# Fitting a minibinder to a DUF1508 surface

The surface this binder covers is a patch of beta strands and adjoining loops on a DUF1508 domain-containing protein from Betaproteobacteria. Acidic and basic side chains are scattered across it, along with tyrosines, a proline and a leucine that offer places to pack.

Target sequence: MSASFQLKKSVDGQFYFSLRAADGLSVLRSETYTTLASARNGIESVRKNAGTESRYAFEKSANGKSYFNLKAANGQIIGSSPLYADPNGAKQAADTVRHHAATAPVHDA

Starting binder, 78 residues: DRDRERFRVTVRDLESGDTHTATVRGNGRVGRPFEEKDEWLRIRVRYERGRFRASARVVDDDDEEIEHRLRVTARRLR

The predicted pose of the binder on its target:
């Protein structure tokens, strides 16, 4: 199965999404949104921005692990990767987003 | 306006000793990676009974809570 967005409901009734790679592992998780429509617009923002290298900000966590944030043109963070012990993990996750987000189907989880 | 207030929220994991900080709007939320793969920190500020209160929890990819002992403090910015 190829990469797909999973549209989810949080425990407090908000909405969020993740992008899951073909191996089933999550590579990007969004902020929460108050409406389903806003969460769907967030997915479209990921698709729109995923191809632009400057929208990826690679970061280190407080304990030295690697991740990235994907940003919209206005600098707002659309989503974040999980933490990876190896910087290559964050780079591979970003490659998954770059290559697959534009065409990944949306599944209501 | 309460939604224009900004807060520096500090979350300390009492087991690891690690500290996480974020700027959060009044009645706002912030999410970010926590300390291990597939751990996500959710931080919220809410206006309740005449005051702002900050809270945080750690969740997995399915937004199910992972128990952590956290200390949460918040300061208004401006």
């Amino acid at each position: 199965m190829s990469a797909s967005f999973q549209l989810k409901k949080s425990v407090d009734g908000q909405f969020y999404f993740s992008l899951r790679a073909a191996d089933g592992l999550s590579v990007l998780r969004s902020e929460t949104y108050t409406t389903l429509a806003s969460a769907r617009n967030g997915i479209e923002s990921v698709r729109k921005n995923a191809g632009t290298e400057s929208r990826y900000a690679f970061e280190k966590s407080a304990n030295g692990k690697s991740y990235f944030n994907l940003k919209a043109a206005n600098g707002q963070i659309i989503g974040s990767s999980p933490l990876y012990a190896d910087p290559n993990g964050a780079k591979q996750a970003a490659d998954t987003v770059r290559h697959h987000a534009a065409t990944a189907p949306v599944h209501d989880a | 306006d309460r939604d224009r207030e900004r807060f520096r929220v500090t979350v300390r994991d009492l087991e690891s000793g690690d500290t996480h900080t974020a700027t959060v709007r009044g009645n706002g939320r912030v999410g970010r990676p926590f300390e291990e793969k597939d751990e996500w920190l959710r931080i919220r500020v809410r206006y309740e009974r005449g005051r702002f209160r900050a809270s945080a929890r750690v969740v997995d990819d399915d937004d199910e809570e992972i128990e952590h002992r956290l200390r949460v403090t918040a300061r208004r910015l401006r």

At the outset, binder P33 and W40 lie against the target's S80 to L83 stretch. Binder R29, R42 and R44 all pair with target D12, while the binder's acidic D60 to D63 run meets target K8, Y16 and R29. Both chains have an R29, so watch whose is meant.

Every structure and binding outcome here is a computer prediction, with nothing measured. In each round, a script applies a few swaps to the incumbent, the best design so far, and they carry forward only if the variant beats it.

## Round 1: D18E+G31T+K37A

D18E+G31T+K37A is predicted to improve binding greatly. The longer binder E18 hydrogen bonds to target N63, which aspartate only grazed. Binder T31 makes a backbone hydrogen bond to target E31 where glycine had no lasting contact, and neighbouring binder R32 gains a salt bridge to that glutamate. Threonine may steady this strand, though the swaps share the credit. Binder position 37 stays peripheral. This variant becomes the incumbent.

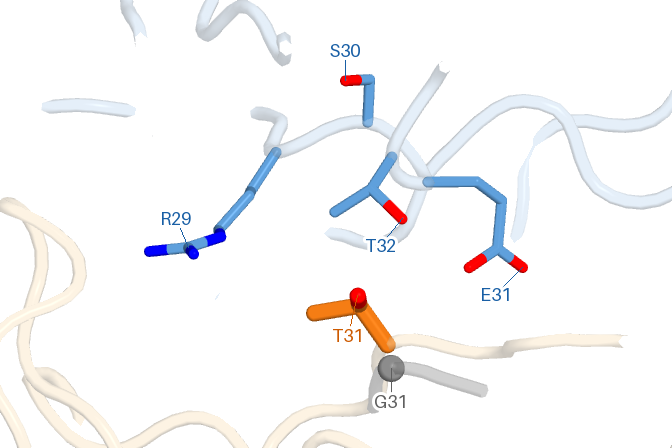
G31T near target R29, S30, E31 and T32, with the old side chain gray, the new one orange and target residues blue. Here and below, any dashes link polar atoms that lie close in one sampled model; a bond that most other predictions lack is treated as absent in the text.

## Round 2: R25N+F34W+D60W

Scoring R25N+F34W+D60W suggests far poorer predicted binding. Binder R25 and F34 had little contact to lose, whereas D60 made a backbone hydrogen bond to target R29. The tryptophans may be too bulky, but the variant has no reliable placement to inspect.

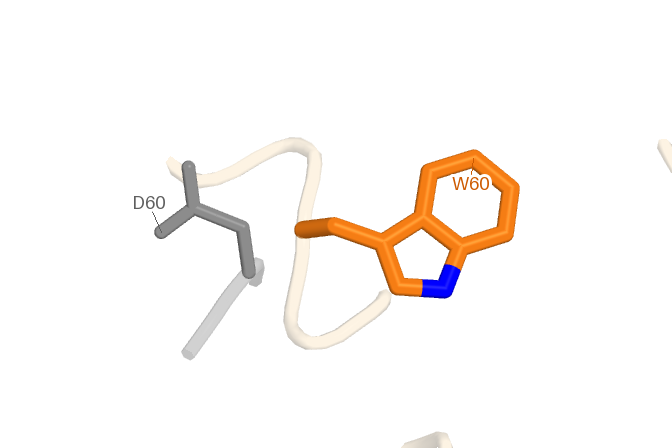
D60W laid onto the earlier design's pose, with no target residue close enough to draw.

## Round 3: V59K+D61T+D62T

In the modelled complex, V59K+D61T+D62T sharply reduces affinity. Binder D61 had backbone hydrogen bonds to target K8 and Y16, and binder D62 paired with that lysine. The new arrangement is uncertain, but removing acids and adding a lysine plausibly suits this basic patch poorly.

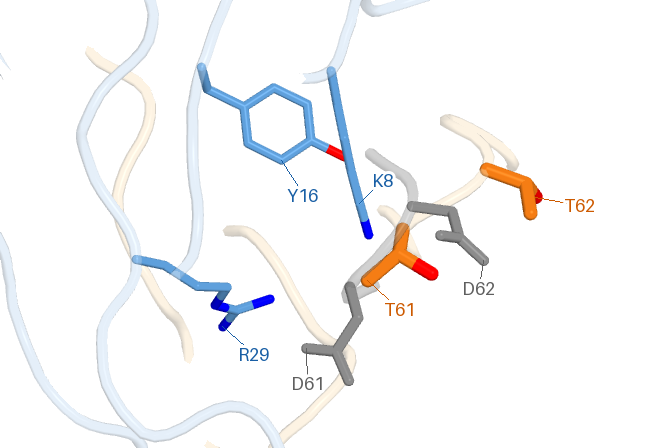
D61T and D62T with target K8, Y16 and R29.

## Round 4: E18D+T31H+D60R

With E18D+T31H+D60R, the binder is predicted to bind far less avidly. Binder D18 loses the hydrogen bond to target N63. Binder H31 settles against target Y16 and R29, and the bridge from binder R32 to target E31 disappears. Binder R60 keeps its backbone bond to target R29 but brings a like charge, which probably repels.

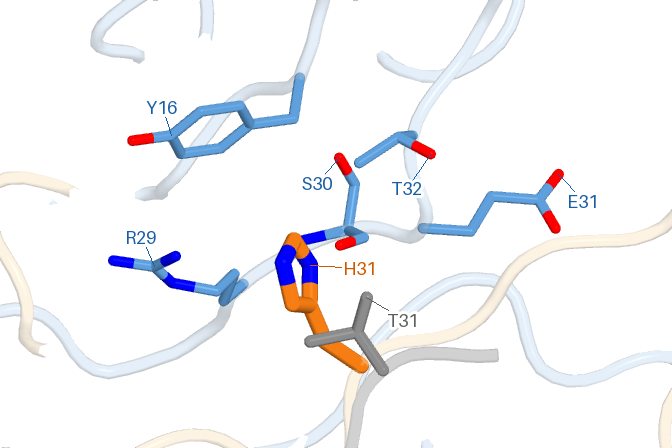
T31H among target Y16, R29, S30, E31 and T32.

## Round 5: T19W+W40Q+D60E

Note that T19W+W40Q+D60E is expected to weaken the complex severely. No dependable pose emerges. Binder W40 had covered target R29 and S80 to P82, and glutamine cannot supply such a broad face. That is a likely cost, although the other swaps may contribute.

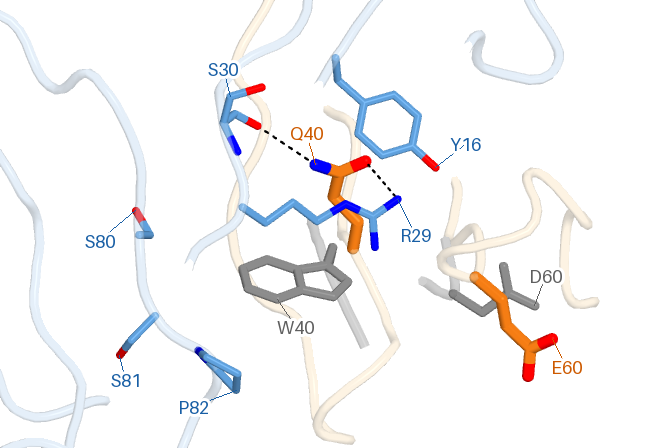
W40Q and D60E with target Y16, R29, S30 and S80 to P82.

## Round 6: E18I+R32A+E36F

E18I+R32A+E36F greatly weakens predicted binding. Binder I18 rests on target A62 and N63 without the former hydrogen bond. The swaps at binder positions 32 and 36 erase salt bridges to target E31 and K65, respectively. Nonpolar groups seem poor partners for these polar sites.

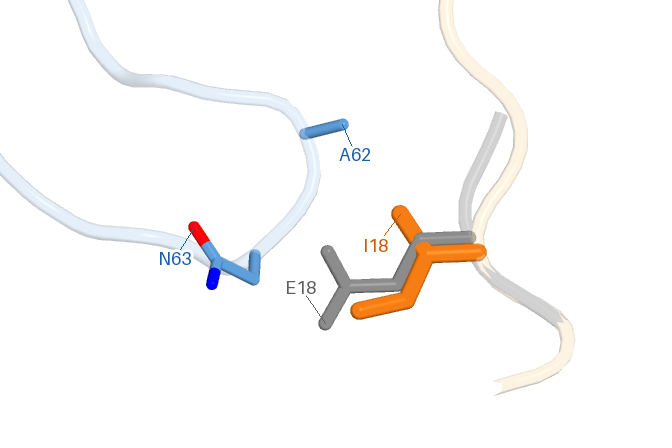
E18I beside target A62 and N63.

## Round 7: R32K+E36W

Scoring R32K+E36W points to much poorer computed binding. Binder K32 keeps the positive charge yet loses the bridge to target E31 and the packing against target I77, perhaps for want of arginine's reach and flat tip. Binder W36 merely brushes target K65, where glutamate formed a salt bridge.

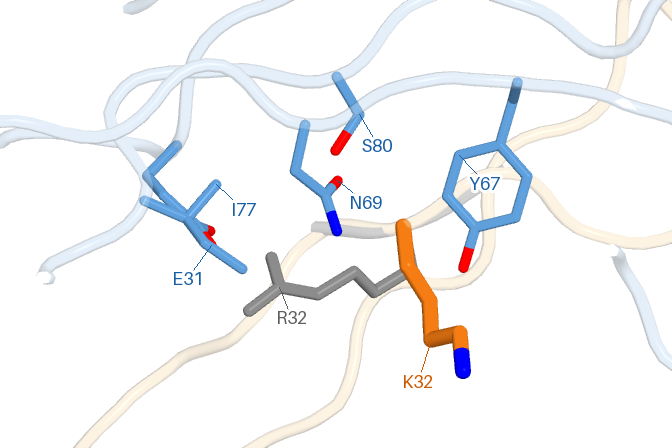
R32K with target E31, Y67 and I77.

## Round 8: R42Y+R44S

For the modelled complex, R42Y+R44S is an affinity-enhancing change. Binder Y42 trades a salt bridge with target D12 for a hydrogen bond to target R29 and packing against target T32. Binder S44 drops a marginal contact, while binder R29 regains its bridge to target D12. Thinning the arginine cluster may ease charge crowding. Both swaps join the incumbent.

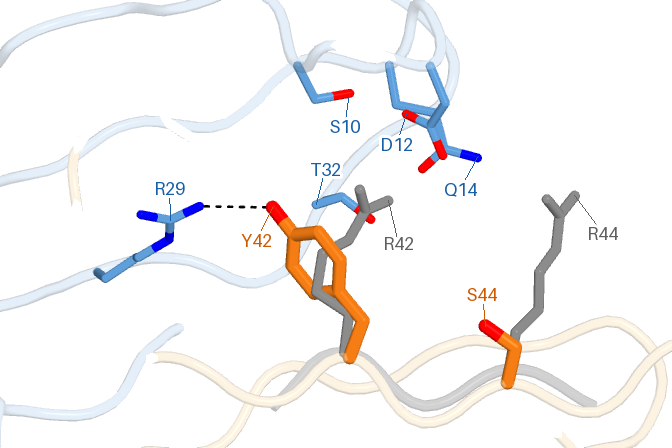
R42Y and R44S near target D12, R29 and T32.

## Round 9: R29Y+E35S

With R29Y+E35S, the prediction is much less avid binding. Binder Y29 leans on target Q14 but gives up arginine's bridge to target D12 and hydrogen bonds to target Q14 and T32. Binder S35 preserves the backbone bond to target K65, making R29Y the likelier culprit.

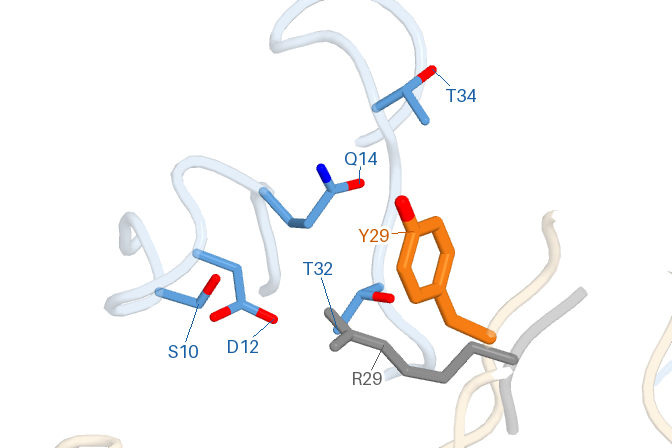
R29Y near target D12, Q14 and T32.

## Round 10: A37I+W40S+D63L

A37I+W40S+D63L is expected to leave the complex far weaker, with no trustworthy pose. Serine removes the large ring of binder W40, and leucine removes the charge that paired binder D63 with target R29. Either could matter more than the change at barely engaged binder A37.

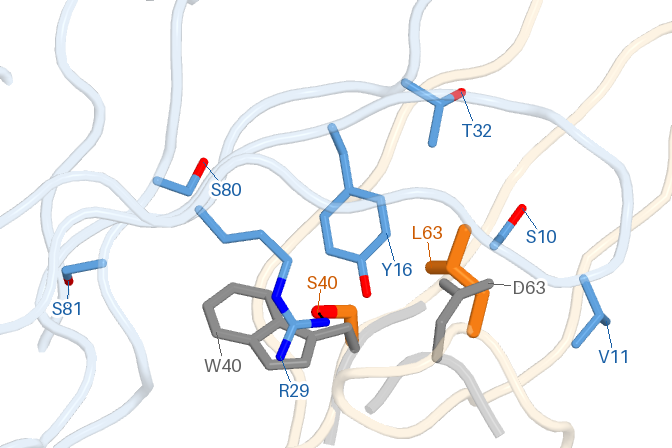
D63L and W40S with target S10, Y16, R29, S80 and S81.

## Round 11: R29Y+T31N+A37K

R29Y+T31N+A37K weakens modelled binding by a wide margin. Binder N31 retains the backbone bond to target E31, and binder K37 finds target Y84. However, binder Y29 again lacks arginine's polar links, and binder Y42 again loses its hydrogen bond to target R29, suggesting that these positions work together.

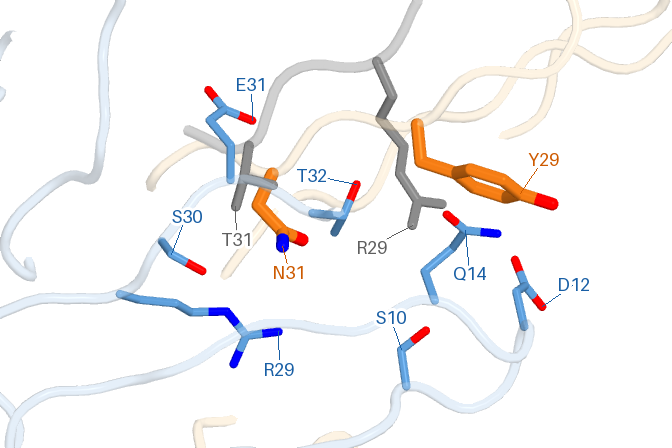
R29Y and T31N with target D12, Q14, E31 and T32.

## Round 12: E18Y+T31A

Scoring E18Y+T31A suggests poorer predicted binding. Binder Y18 lies against target A62 and N63 but forfeits glutamate's hydrogen bond. Binder A31 still bonds to target E31 through the backbone. The cost may come from the lost bond or from alanine's weaker preference for strands.

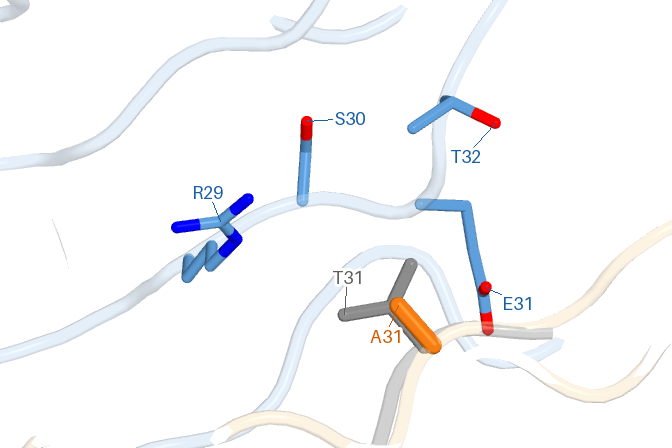
T31A alongside target R29 to T32.

## Round 13: V30L+F34L+D62S

V30L+F34L+D62S is computed to be a strongly affinity-reducing change, and the binder cannot be placed with confidence. Binder V30, F34 and D62 only skim the target in the incumbent, so their contacts do not explain the drop.

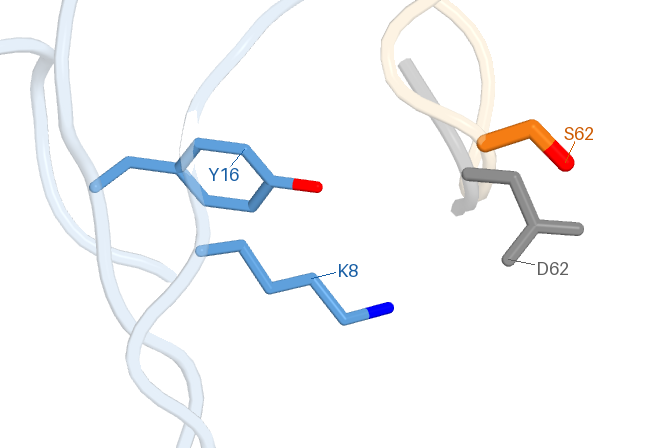
D62S beside target K8 and Y16.

## Round 14: R57K+D63L

With R57K+D63L, the binder is expected to hold on far less tightly. Binder K57 loses arginine's salt bridge to target D12. Binder L63 still touches target S10 and Y16, but lacks aspartate's bridge to target R29 and hydrogen bond to the target V11 backbone. Packing apparently cannot make up for these polar losses.

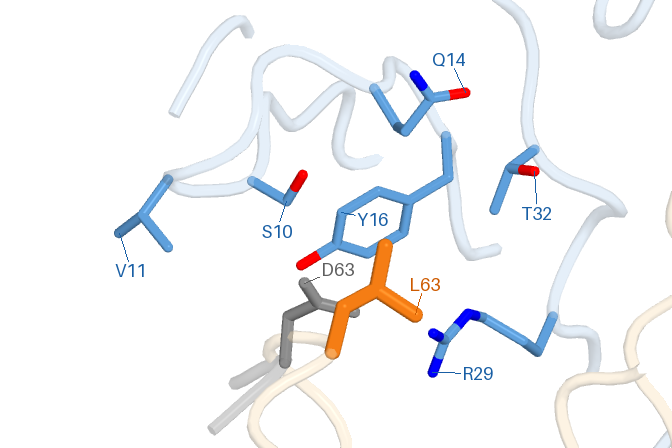
D63L among target S10, V11, Y16 and R29.

## Round 15: R29K+P33G+Y42E

Note that R29K+P33G+Y42E is predicted to weaken the complex greatly. Binder K29 keeps the bridge to target D12 but not the hydrogen bonds to target Q14 and T32. Binder G33 loses proline's packing against target Y67 and L83, and binder E42 loses tyrosine's bond to target R29. Any of these could contribute.

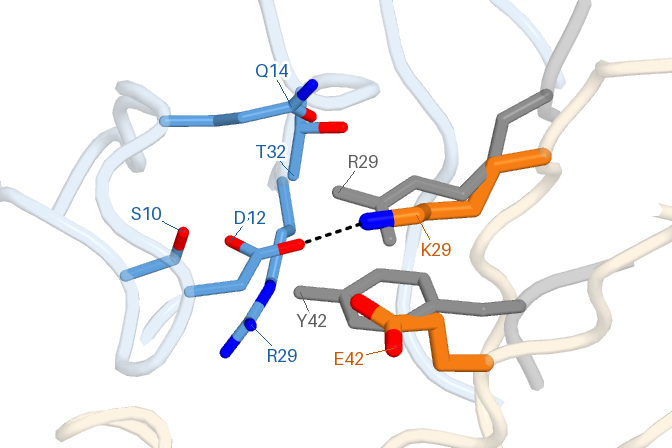
R29K and Y42E with target D12, Q14, R29 and T32.

## Round 16: E35A+E36D

E35A+E36D weakens predicted binding. Binder A35 keeps the backbone bond to target K65, and binder D36 keeps the salt bridge, so local contacts explain little. Elsewhere, binder E18 loses its hydrogen bond to target N63, possibly because the fit shifts.

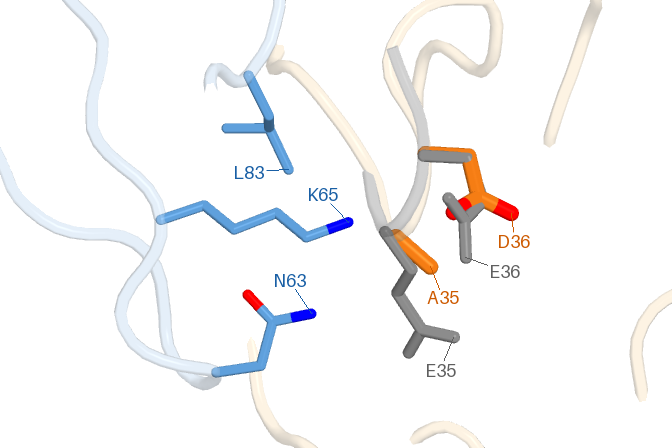
E35A and E36D near target N63, K65 and L83.

## Round 17: V30N+P33W

Scoring V30N+P33W indicates far poorer modelled binding, and the docking is uncertain. Compact binder P33 sat against target Y67 and L83, where tryptophan may not fit. Losing the strand-friendly valine at binder position 30 could also hurt.

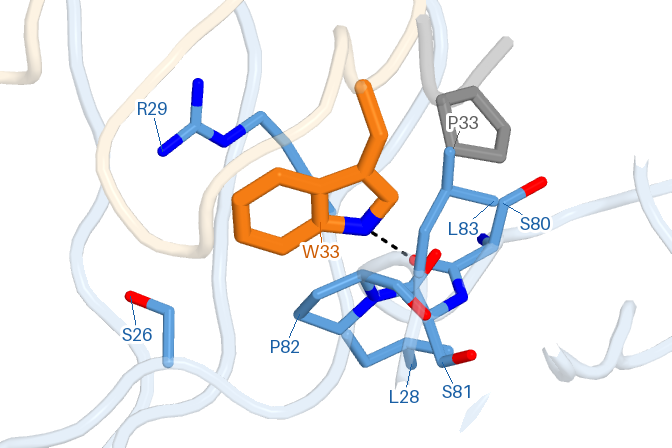
P33W with target L28, R29 and S80 to L83.

## Round 18: V30N+R32Q

In the predicted complex, V30N+R32Q lowers affinity steeply. Binder position 30 remains a glancing contact, while neutral binder Q32 loses the salt bridge to target E31. Binder R29 also lets go of target D12, so the damage may spread along the strand.

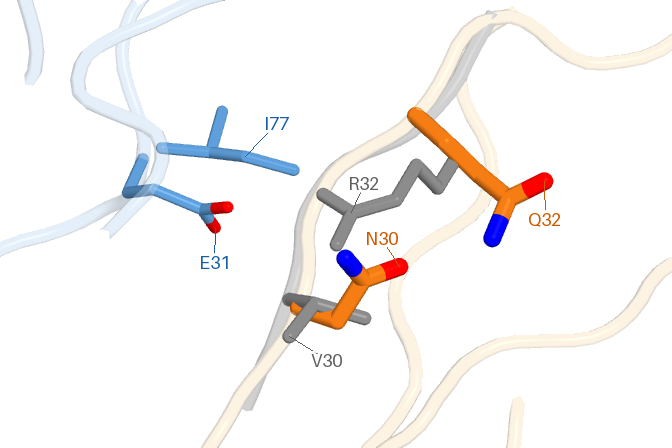
R32Q and V30N near target E31 and I77.

## Round 19: R29Q+E35L+D62W

With R29Q+E35L+D62W, the binder is predicted to bind much less avidly. Binder Q29 still hydrogen bonds to target T32 but loses target D12 and Q14, a plausible source of the drop. Binder L35 keeps its backbone bond to target K65, and binder W62 hardly reaches target Y16.

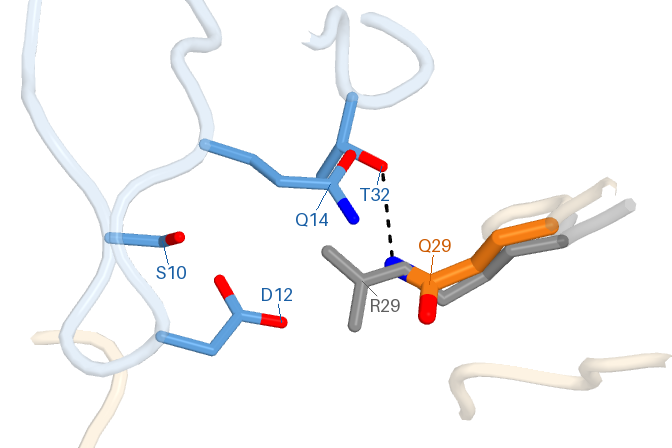
R29Q with target S10, D12, Q14 and T32.

## What this target wants

The best design is the round 8 incumbent, D18E+G31T+K37A+R42Y+R44S, which is predicted to bind far better than the start.

Final sequence: DRDRERFRVTVRDLESGETHTATVRGNGRVTRPFEEADEWLYISVRYERGRFRASARVVDDDDEEIEHRLRVTARRLR

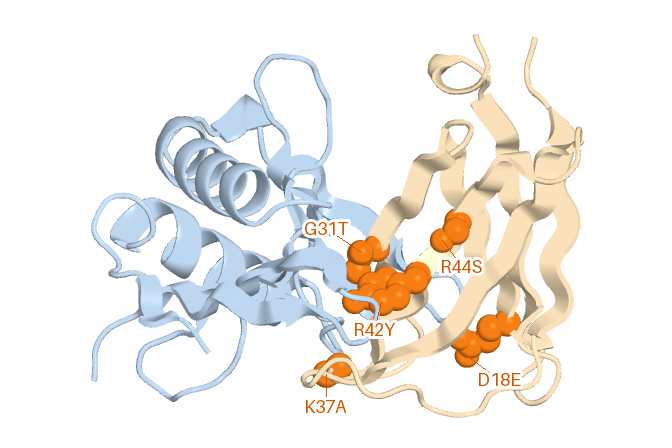
The whole final complex, with the target pale blue, the binder pale orange and side chains that differ from the start as orange spheres.

Every round combines swaps, so preferences at single positions are inferences. The predictions favor well-matched charges: binder arginines at 29 and 57 for target D12, binder R32 for target E31, binder E36 for target K65, and binder D63 for target R29. Positive charge alone seems insufficient, since variants with lysine at binder 29, 32 or 57 all fare much worse. Nor is more arginine always better, as the binder's Y42 and S44 together outperform the original pair.

For packing, the predictions favor a compact proline at binder 33 and a broad tryptophan at binder 40, against the target's S80 to L83 stretch. For side-chain hydrogen bonds, they favor binder E18 facing target N63 and binder Y42 facing target R29. Binder T31, E35 and D60 add backbone hydrogen bonds. Other residues can preserve those bonds, but no variant replacing these three comes out ahead.

The changes to avoid, on these predictions, are shrinking binder W40, replacing binder P33, putting neutral side chains in place of the final design's salt bridges, and stripping acids from the binder's D60 to D63 run.